Client: How does an antibody grip a site where lysines, arginines and acidic residues crowd around a few hydrophobic side chains? Covering a charge means stripping away its water. My target is a bacterial peptidase: MIVKIKHAGLRRFWETEQTKGLNPVWIEKFRRILFALDLAANPTDMDFPGFRLHALKRELAGFYAVDVSGNWRIIFRFEEGNTTDIDLIDYH

The starting antibody Fv is: VH: QVQLQQSGSEMARPGASVKLPCKASGDTSTILSIHWVKQRHGHGPEWIGNIIDWADFENYAEKFKNKVTLTVDRSSRTVYMHLSRLTSEDSAVYYCTRMGDKDEKDYWGQGTSLTVSS VL: DILMTQTPLSLPVSLGDQASISCRSSQNLLDSRGNNDLEWYLQRPGQSPKLLIYKASNRTSGVPDRFSGSGSGTDFTLKISRVEAEDLGIYYCFQDLQLPYTFGGGTKLEIK

Structure prediction before any mutation:
């Protein structure tokens, strides 16, 4: 279950279906990722084709990422079988 | 540049607890997490865990989950490693480090030598 | 946990020799981005570890080009083309593919 979304636009989209402030090309990808995050209990539950699930390292050790487009990622972590600290970042 | 300042040596009795500081100075705007490493004399290093301050989030190696707690004091820019129920096996040098994510240079403290003896 | 095995444990050399240090991981270290998540550190006596090589083959800034890393998957090598006195110490391989991060047991580079 999703506990916390840090990114304001993603949080608004998840809670209200409002898309203002989000890249419209990515809306369906966001929907698929957020739906999967709500159902995931552990990292392997996010291992879908096209997500390119990977563990982040060093400065973000303990977080995971899935691809949105280009260098853009949705990052997240697991806490007590839930997903939290969900954010949209430009990760080079 | 970032500098990580540790105490040089700490002494403690078996069964006690100790709190080891790691103070960040310099350009700390780039520090997202601090990692800790244990090195017993004559042994290789062991990764203990990390703390990500802004996420209120810590990871621990399984071996250390019941021994170590990481905390941060934001006002003093200091991360603390708390060790509990000390034994002689806890006598080691403890390093704090910032491991660069984008292949930037690592920053390592000089290490704190902890001695646990009766 | 990913086990990191280094050989040799001790490598006696003369100054100017070539040195070669091996590291084997219990799991493939290739990440989803195509990088081998393997680093090499040098620890000189009384000092903290210093990062020499990241992602198996890349030298960090200020590391001389006599140091080279190679390998992929589970088998990795650090070579020093001409050992200098400042190169003496203990070399550790390190994996940051997955938590917990793990070090090898070390290879001591020392004078014959």
């Amino acid at each position: 279950m999703i506990v916390k979304i840090k990114h304001a636009g993603l949080r608004r989209f998840w809670e209200t279906e409002q898309t203002k402030g989000l890249n419209p090309v990515w809306i369906e990808k966001f929907r698929r990722i957020l739906f999967a995050l709500d159902l995931a209990a552990n990292p392997t539950d996010m291992d879908f084709p096209g997500f390119r699930l990977h563990a982040l390292k060093r400065e973000l050790a303990g977080f995971y990422a899935v691809d949105v487009s280009g260098n853009w990622r949705i990052i997240f972590r697991f806490e007590e079988g839930n997903t939290t600290d969900i954010d949209l970042i430009d990760y080079h | 540049q970032v500098q990580l300042q540790q105490s040089g040596s700490e002494m403690a009795r078996p069964g006690a607890s100790v709190k080891l500081p790691c103070k960040a100075s310099g350009d700390t705007s780039t520090i997202l997490s601090i990692h800790w490493v244990k090195q017993r004399h004559g042994h290789g290093p062991e990764w203990i865990g990390n703390i990500i301050d802004w996420a209120d989030f810590e990871n621990y190696a399984e071996k250390f989950k019941n021994k170590v707690t990481l905390t941060v004091d934001r006002s003093s820019r200091t991360v603390y490693m708390h060790l509990s129920r000390l034994t002689s096996e806890d006598s080691a040098v403890y390093y704090c480090t910032r491991m660069g994510d984008k292949d930037e240079k690592d920053y390592w403290g000089q290490g704190t030598s902890l001695t646990v003896s009766s | 946990d990913i086990l990191m095995t280094q050989t040799p444990l001790s490598l006696p050399v003369s100054l100017g020799d070539q040195a070669s240090i091996s590291c084997r991981s219990s799991q493939n270290l290739l990440d989803s981005r195509g990088n081998n998540d393997l680093e090499w550190y040098l620890q000189r006596p009384g000092q903290s570890p210093k990062l020499l090589i990241y992602k198996a083959s890349n030298r960090t800034s200020g590391v001389p080009d006599r140091f080279s890393g190679s390998g992929s998957g589970t088998d990795f090598t650090l070579k020093i083309s001409r050992v200098e006195a400042e190169d003496l110490g203990i070399y550790y391989c390190f994996q940051d593919l997955q938590l917990p991060y793990t070090f090898g047991g070390g290879t001591k580079l020392e004078i014959k």

Consultant: Buried charges generally need new partners, and nonpolar surfaces need a close fit. Every structure and outcome here is a computational prediction, not a measurement. H: and L: mark the binder's heavy and light chains, target residues have no prefix, and numbering is sequential along each chain.

Client: The first trial is H:F57S/H:K102D. H:F57 rests against G62, F63 and R77, and H:K102 against H92. What happens?

Consultant: A large predicted loss, so the start remains the working design. The variant cannot be placed reliably, leaving no contacts to explain why.

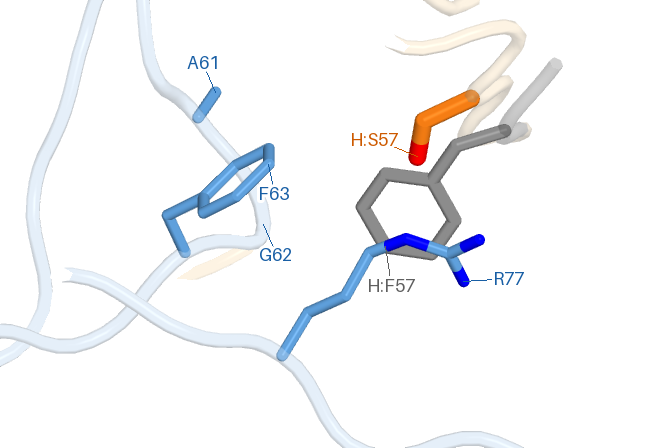
H:F57S near G62, F63 and R77, with the old side chain gray, the new one orange and target residues blue. Dashes in these pictures mark polar contacts in a single prediction; the description keeps to bonds found in a majority of the models.

Client: What about H:H35L/H:W54F? The histidine touches R58 and hydrogen-bonds to its backbone; the tryptophan contacts K6 and F63.

Consultant: That gives a predicted loss, again without a dependable binding geometry. Leucine cannot make that hydrogen bond, which may contribute.

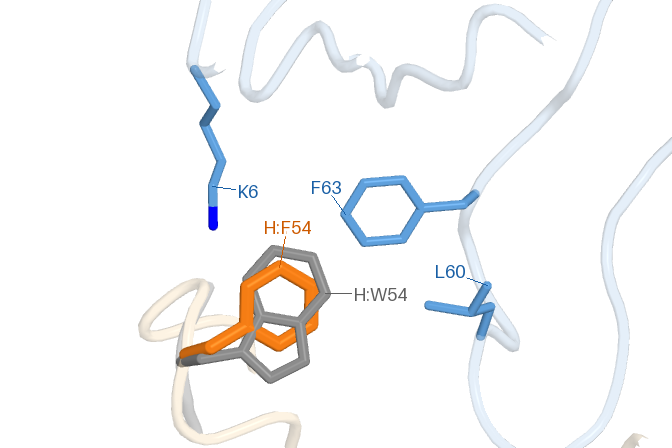
H:W54F overlaid on the earlier pose, beside K6, L60 and F63.

Client: And H:W54Y/H:E104Y? The same tryptophan changes, along with a glutamate that has no steady contact.

Consultant: A predicted gain, and this becomes the working design. H:Y54 keeps K6 and F63, reaches I75, and hydrogen-bonds to D87 and, through its backbone, K6. H:Y104 lies against R58. Either tyrosine could help, since each adds contact.

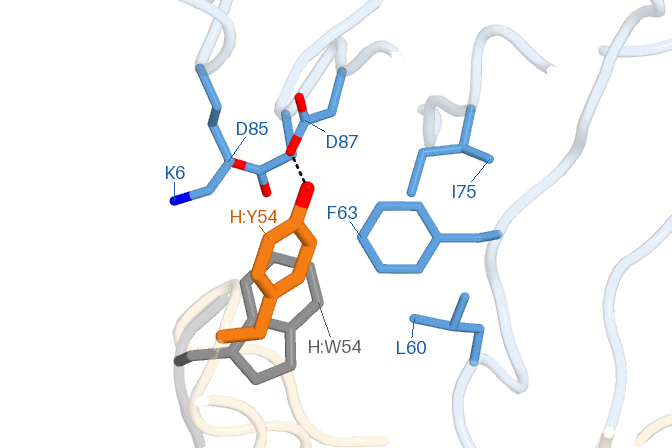
H:W54Y among K6, F63, I75 and D87.

Client: Next is H:N50K/H:D101Y. H:N50 grazes A61; H:D101 touches R58 and the like-charged E59, and hydrogen-bonds to Y91.

Consultant: The prediction is a loss. H:K50 bonds to A61's backbone and H:Y101 contacts E59, L60 and Y91. However, the Y91 hydrogen bond goes, as do H:N59's bond to A61 and H:F57's contact with F63, perhaps outweighing the additions.

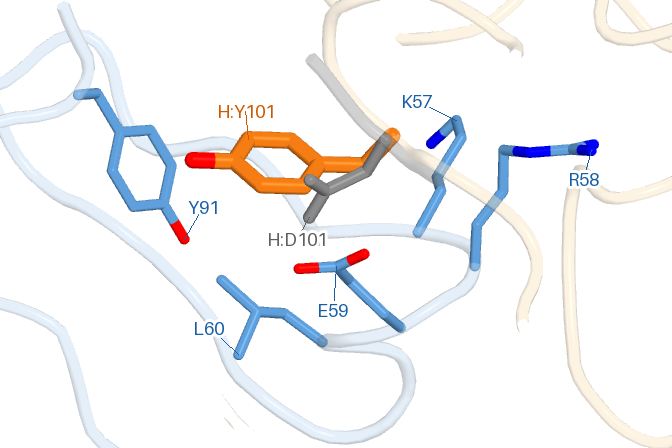
H:D101Y beside R58, E59, L60 and Y91.

Client: How does H:A55Y/L:D37W fare? The alanine touches F63 and D85, and the aspartate forms a salt bridge with K57.

Consultant: It brings a large predicted gain and is carried forward. H:Y55 spans K6, F63, D85 and D87, hydrogen-bonding to D87, while H:Y54 gives up F63 and D87. L:W37 leans on K57. A ring with a hydroxyl plausibly suits the mixed patch around F63, though the substitutions aren't separated.

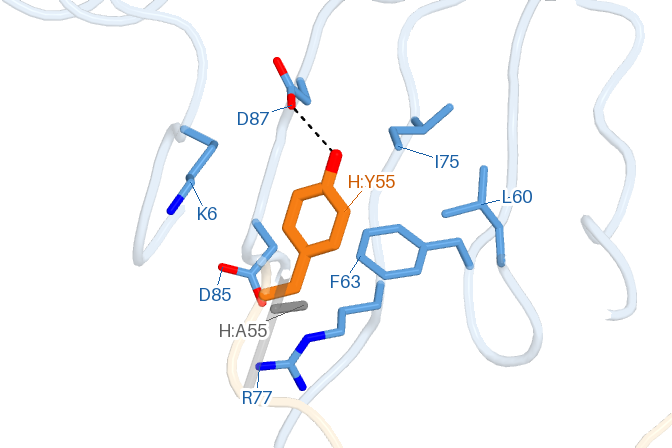
H:A55Y among K6, F63, D85 and D87.

Client: Then H:F57S/H:D101N? The phenylalanine covers G62, F63 and R77; the aspartate sits by E59 and bonds to Y91.

Consultant: Essentially no predicted change, so neither is kept. H:S57 touches only R77, while H:N101 retains the Y91 bond without the negative charge. The ring looks dispensable here, which tentatively points to H:K102D in the first trial.

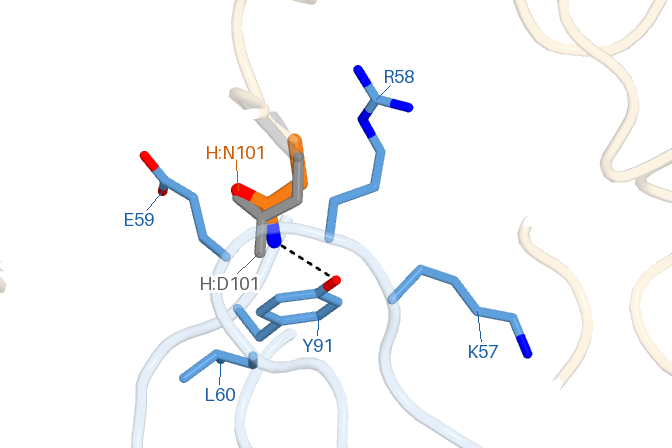
H:D101N near R58, E59 and Y91.

Client: Consider H:G100Y/L:Y101D. The glycine's backbone bonds to R58; the tyrosine bonds to R58's backbone and touches A61.

Consultant: A large loss is predicted. H:Y100 keeps its backbone bond, but L:D101 loses touch with the target, and heavy-chain links to E59 and Y91 disappear. Added bulk or the missing tyrosine may unsettle the grip on this loop.

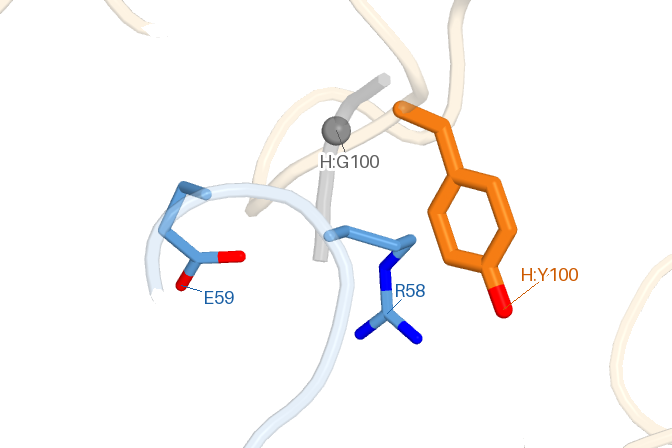
H:G100Y next to R58 and E59.

Client: What of H:S33H/L:R33S? The serine bonds to E59's backbone. The arginine bonds to H54, near the positive R52 and R73.

Consultant: This is also a large predicted loss. H:H33 touches E59 without the hydrogen bond, and L:S33 makes no lasting contact. Histidine may be too big here, although either substitution could be responsible.

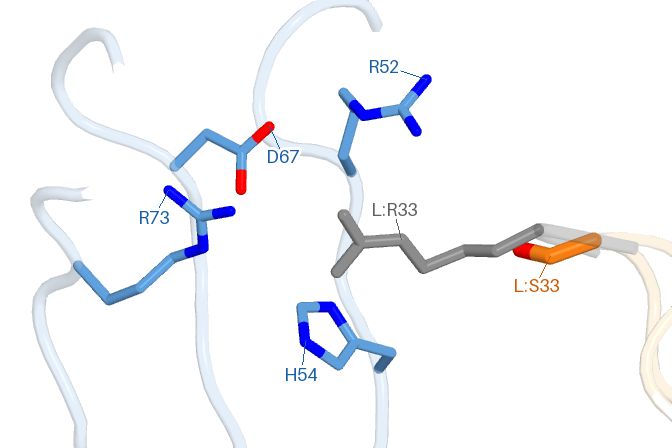
L:R33S near R52, H54, D67 and R73.

Client: And H:N50S/L:Y101F? The original side chains hydrogen-bond to the backbones of A61 and R58, respectively.

Consultant: The pair yields a predicted loss. H:S50 falls out of contact, L:F101 keeps only A61, and L:E39's salt bridge with R58 goes. A shorter side chain and a missing hydroxyl remove two backbone bonds, the likely cost.

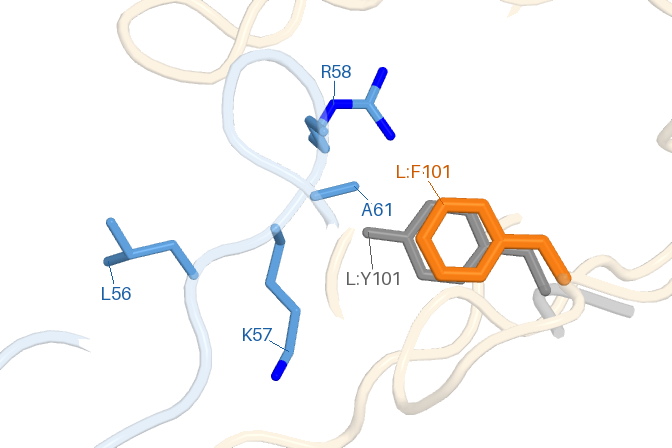
L:Y101F beside K57, R58 and A61.

Client: Now H:N50D/H:I52K. The asparagine bonds to A61's backbone, and the isoleucine nestles against L60 and F63.

Consultant: A large predicted loss, with no trustworthy placement of the antibody. My inference is that charges are poorly tolerated beside this hydrophobic patch.

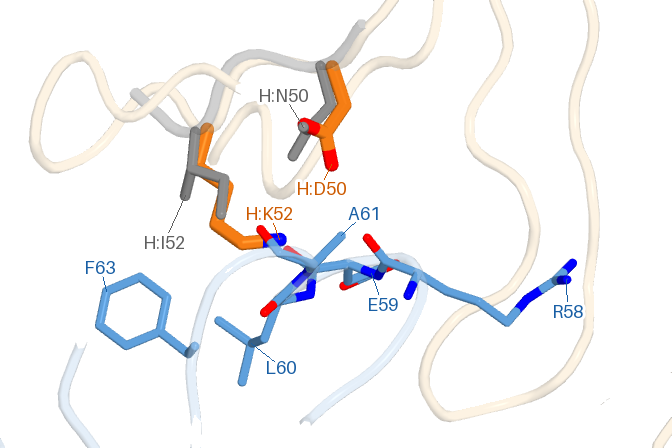
H:N50D/H:I52K overlaid on the earlier pose, near L60, A61 and F63.

Client: How about H:F57W/H:D101N? These again replace the ring on G62, F63 and R77 and the aspartate by E59 and Y91.

Consultant: It comes out as a predicted loss. H:W57 retains F63 and R77 but not G62. Since H:D101N was neutral alongside serine, tryptophan seems the poorer fit, perhaps through bulk.

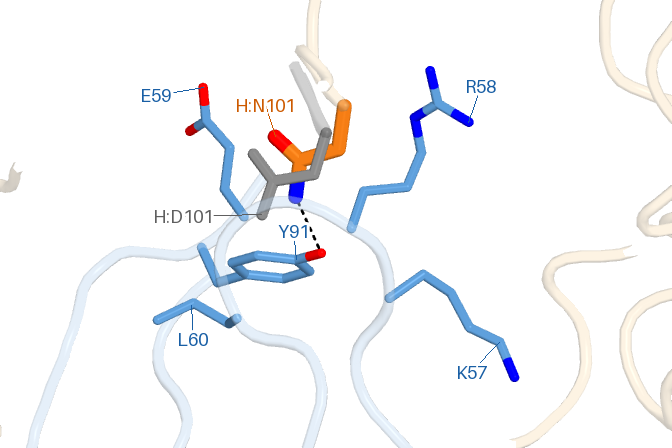
H:D101N with R58, E59, L60 and Y91.

Client: And H:F57S/L:D96L? Besides that phenylalanine, this replaces an aspartate salt-bridged to R58, whose own backbone bonds to K57.

Consultant: A predicted gain makes this the working design. L:L96 keeps the K57 bond and lies against R58, while H:S57 touches only R77. Leucine is the likelier contributor, given serine's earlier showing. R58 still has H:D106 and L:E39 as acidic partners, so nonpolar cover may serve it better than another charge.

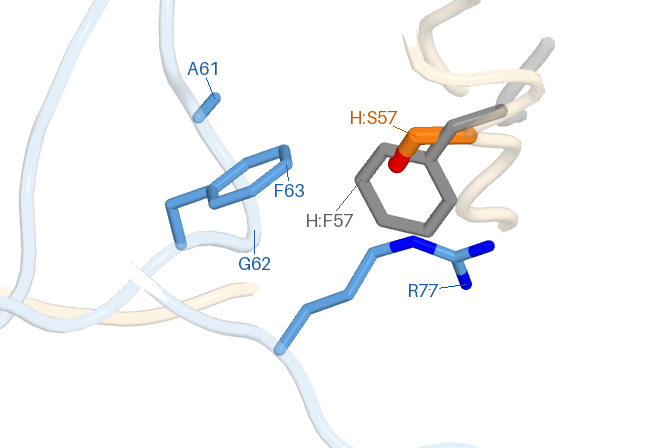
H:F57S beside A61, G62, F63 and R77.

Client: Next, H:S57M/L:Y101W. The serine touches R77; the tyrosine contacts A61 and bonds to R58's backbone.

Consultant: Here the predicted loss is large. Methionine regains G62 and F63, and tryptophan touches K57, R58 and A61. Yet the tyrosine's hydrogen bond and H:H35's packing against R58 vanish, suggesting that extra surface cannot replace a precise fit.

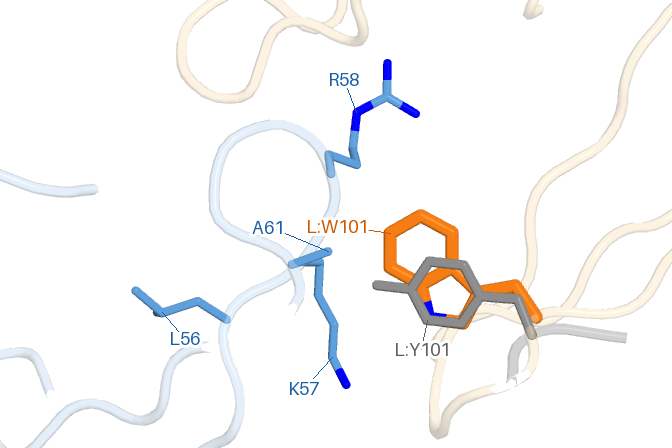
L:Y101W near K57, R58 and A61.

Client: What does H:N50I/H:Y104E do? The asparagine bonds to A61's backbone, and the tyrosine lies against R58.

Consultant: It produces a predicted loss. H:I50 only brushes the loop. H:E104 forms a salt bridge with R58, but H:R98 loses its own with E59. The new charge pair apparently cannot make up for what goes.

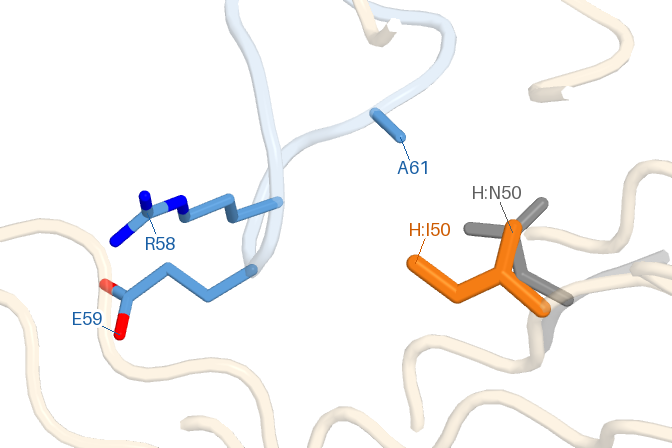
H:N50I beside R58, E59 and A61.

Client: Then L:R33D/L:L97D? The arginine contacts H54 near R52 and R73; the leucine's backbone bonds to K57.

Consultant: The prediction is about level, so the working design stays. L:D33 trades H54 for a salt bridge with R52, possibly an even exchange. L:D97 keeps the backbone bond, which needs no particular side chain.

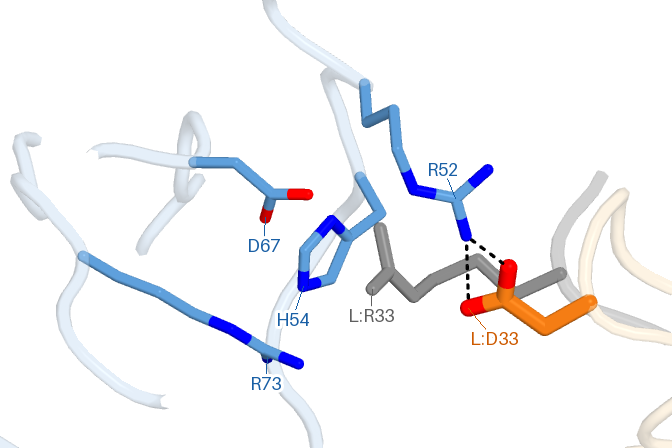
L:R33D among R52, H54 and R73.

Client: And H:Y104T/L:L99G? The tyrosine covers R58, while the leucine just skims A61 and G62.

Consultant: A large predicted loss follows. Neither replacement holds a contact, and neighboring hydrogen bonds to R58, E59 and Y91 disappear. Uncovering R58 or adding glycine's flexibility could loosen the site.

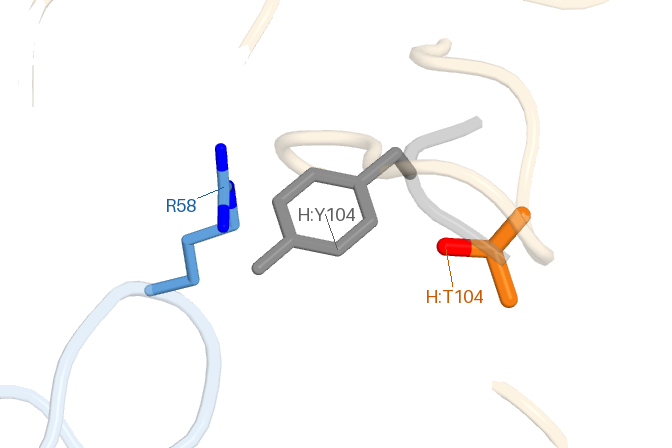
H:Y104T next to R58.

Client: What about H:Y54R/H:S57D? The tyrosine touches K6 and bonds to it through its backbone; the serine meets R77.

Consultant: That is a large predicted loss. The antibody shifts, leaving H:R54 faintly touching Y91 and H92, and H:D57 without a partner. Repulsion between arginine and K6 is one possible cause.

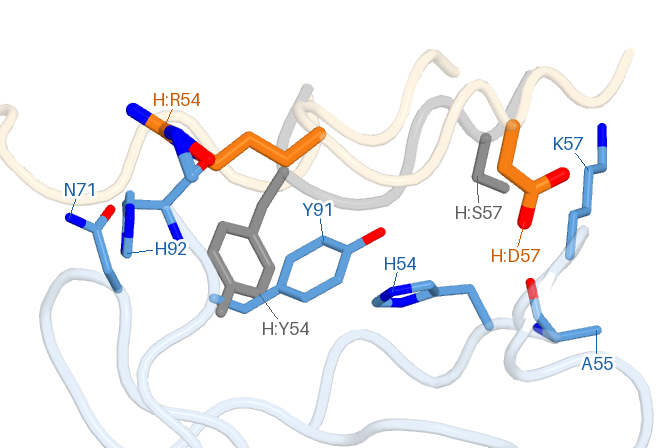
H:Y54R/H:S57D with the old binder overlaid on the new pose, showing target residues including Y91 and H92.

Client: And L:W37D/L:L97N? Both original residues meet K57, the tryptophan by packing and the leucine through its backbone.

Consultant: No appreciable change is predicted, and the pair isn't adopted. L:D37 and L:D31 form salt bridges with K57, while the backbone bonds from L:96 and L:97 go. K57 seems to accept either arrangement, hinting that H:A55Y drove the earlier large gain.

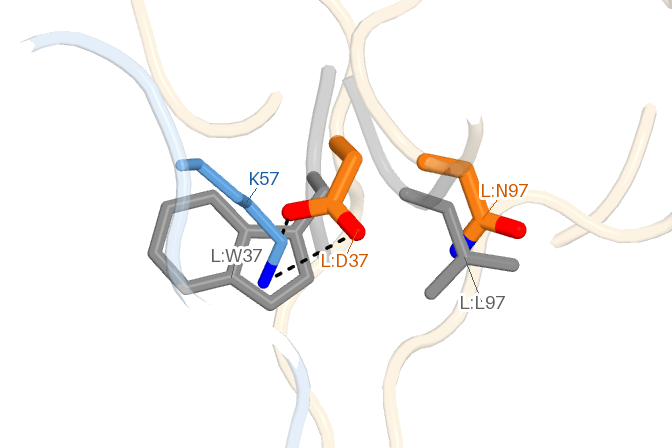
L:W37D/L:L97N around K57.

Client: Which design comes out best overall?

Consultant: The one carrying H:W54Y/H:A55Y/H:F57S/H:E104Y/L:D37W/L:D96L, a large predicted gain over the start with a confidently modelled interface: VH: QVQLQQSGSEMARPGASVKLPCKASGDTSTILSIHWVKQRHGHGPEWIGNIIDYYDSENYAEKFKNKVTLTVDRSSRTVYMHLSRLTSEDSAVYYCTRMGDKDYKDYWGQGTSLTVSS VL: DILMTQTPLSLPVSLGDQASISCRSSQNLLDSRGNNWLEWYLQRPGQSPKLLIYKASNRTSGVPDRFSGSGSGTDFTLKISRVEAEDLGIYYCFQLLQLPYTFGGGTKLEIK

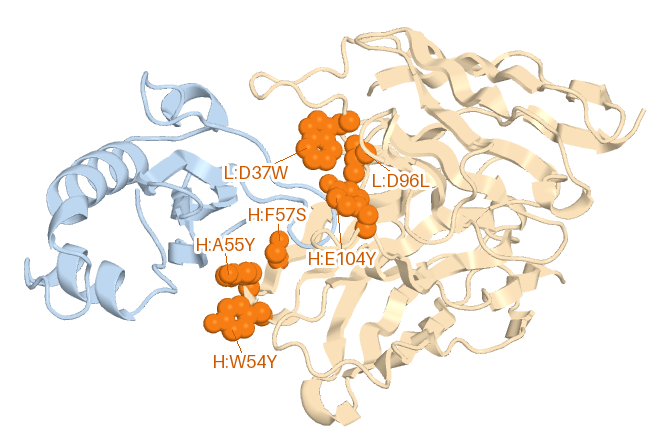
The final complex, with the target pale blue, the binder pale orange and side chains changed from the start as orange spheres.

Client: So what does this target want from a binder?

Consultant: The predictions favor a close grip on the loop from K57 to A61. R58 takes acidic partners at H:D106 and L:E39, plus cover from H:Y104 and L:L96, while E59 pairs with H:R98. The loop's backbone takes hydrogen bonds from H:S33, H:H35, H:N50 and L:Y101, and every trial replacing one of these polar residues gives a predicted loss.

Nearby, the predictions favor hydrophobic H:I52 against L60 and F63, and tyrosines at H:54 and H:55 for the surface around K6 and D87. Serine suffices at H:57, and L:37 appears to accept a ring or an acid. They disfavor new charges at H:50, H:52 and H:54, and extra bulk at H:33, H:100 and L:101. Because the substitutions come in pairs, each single-position preference remains an inference.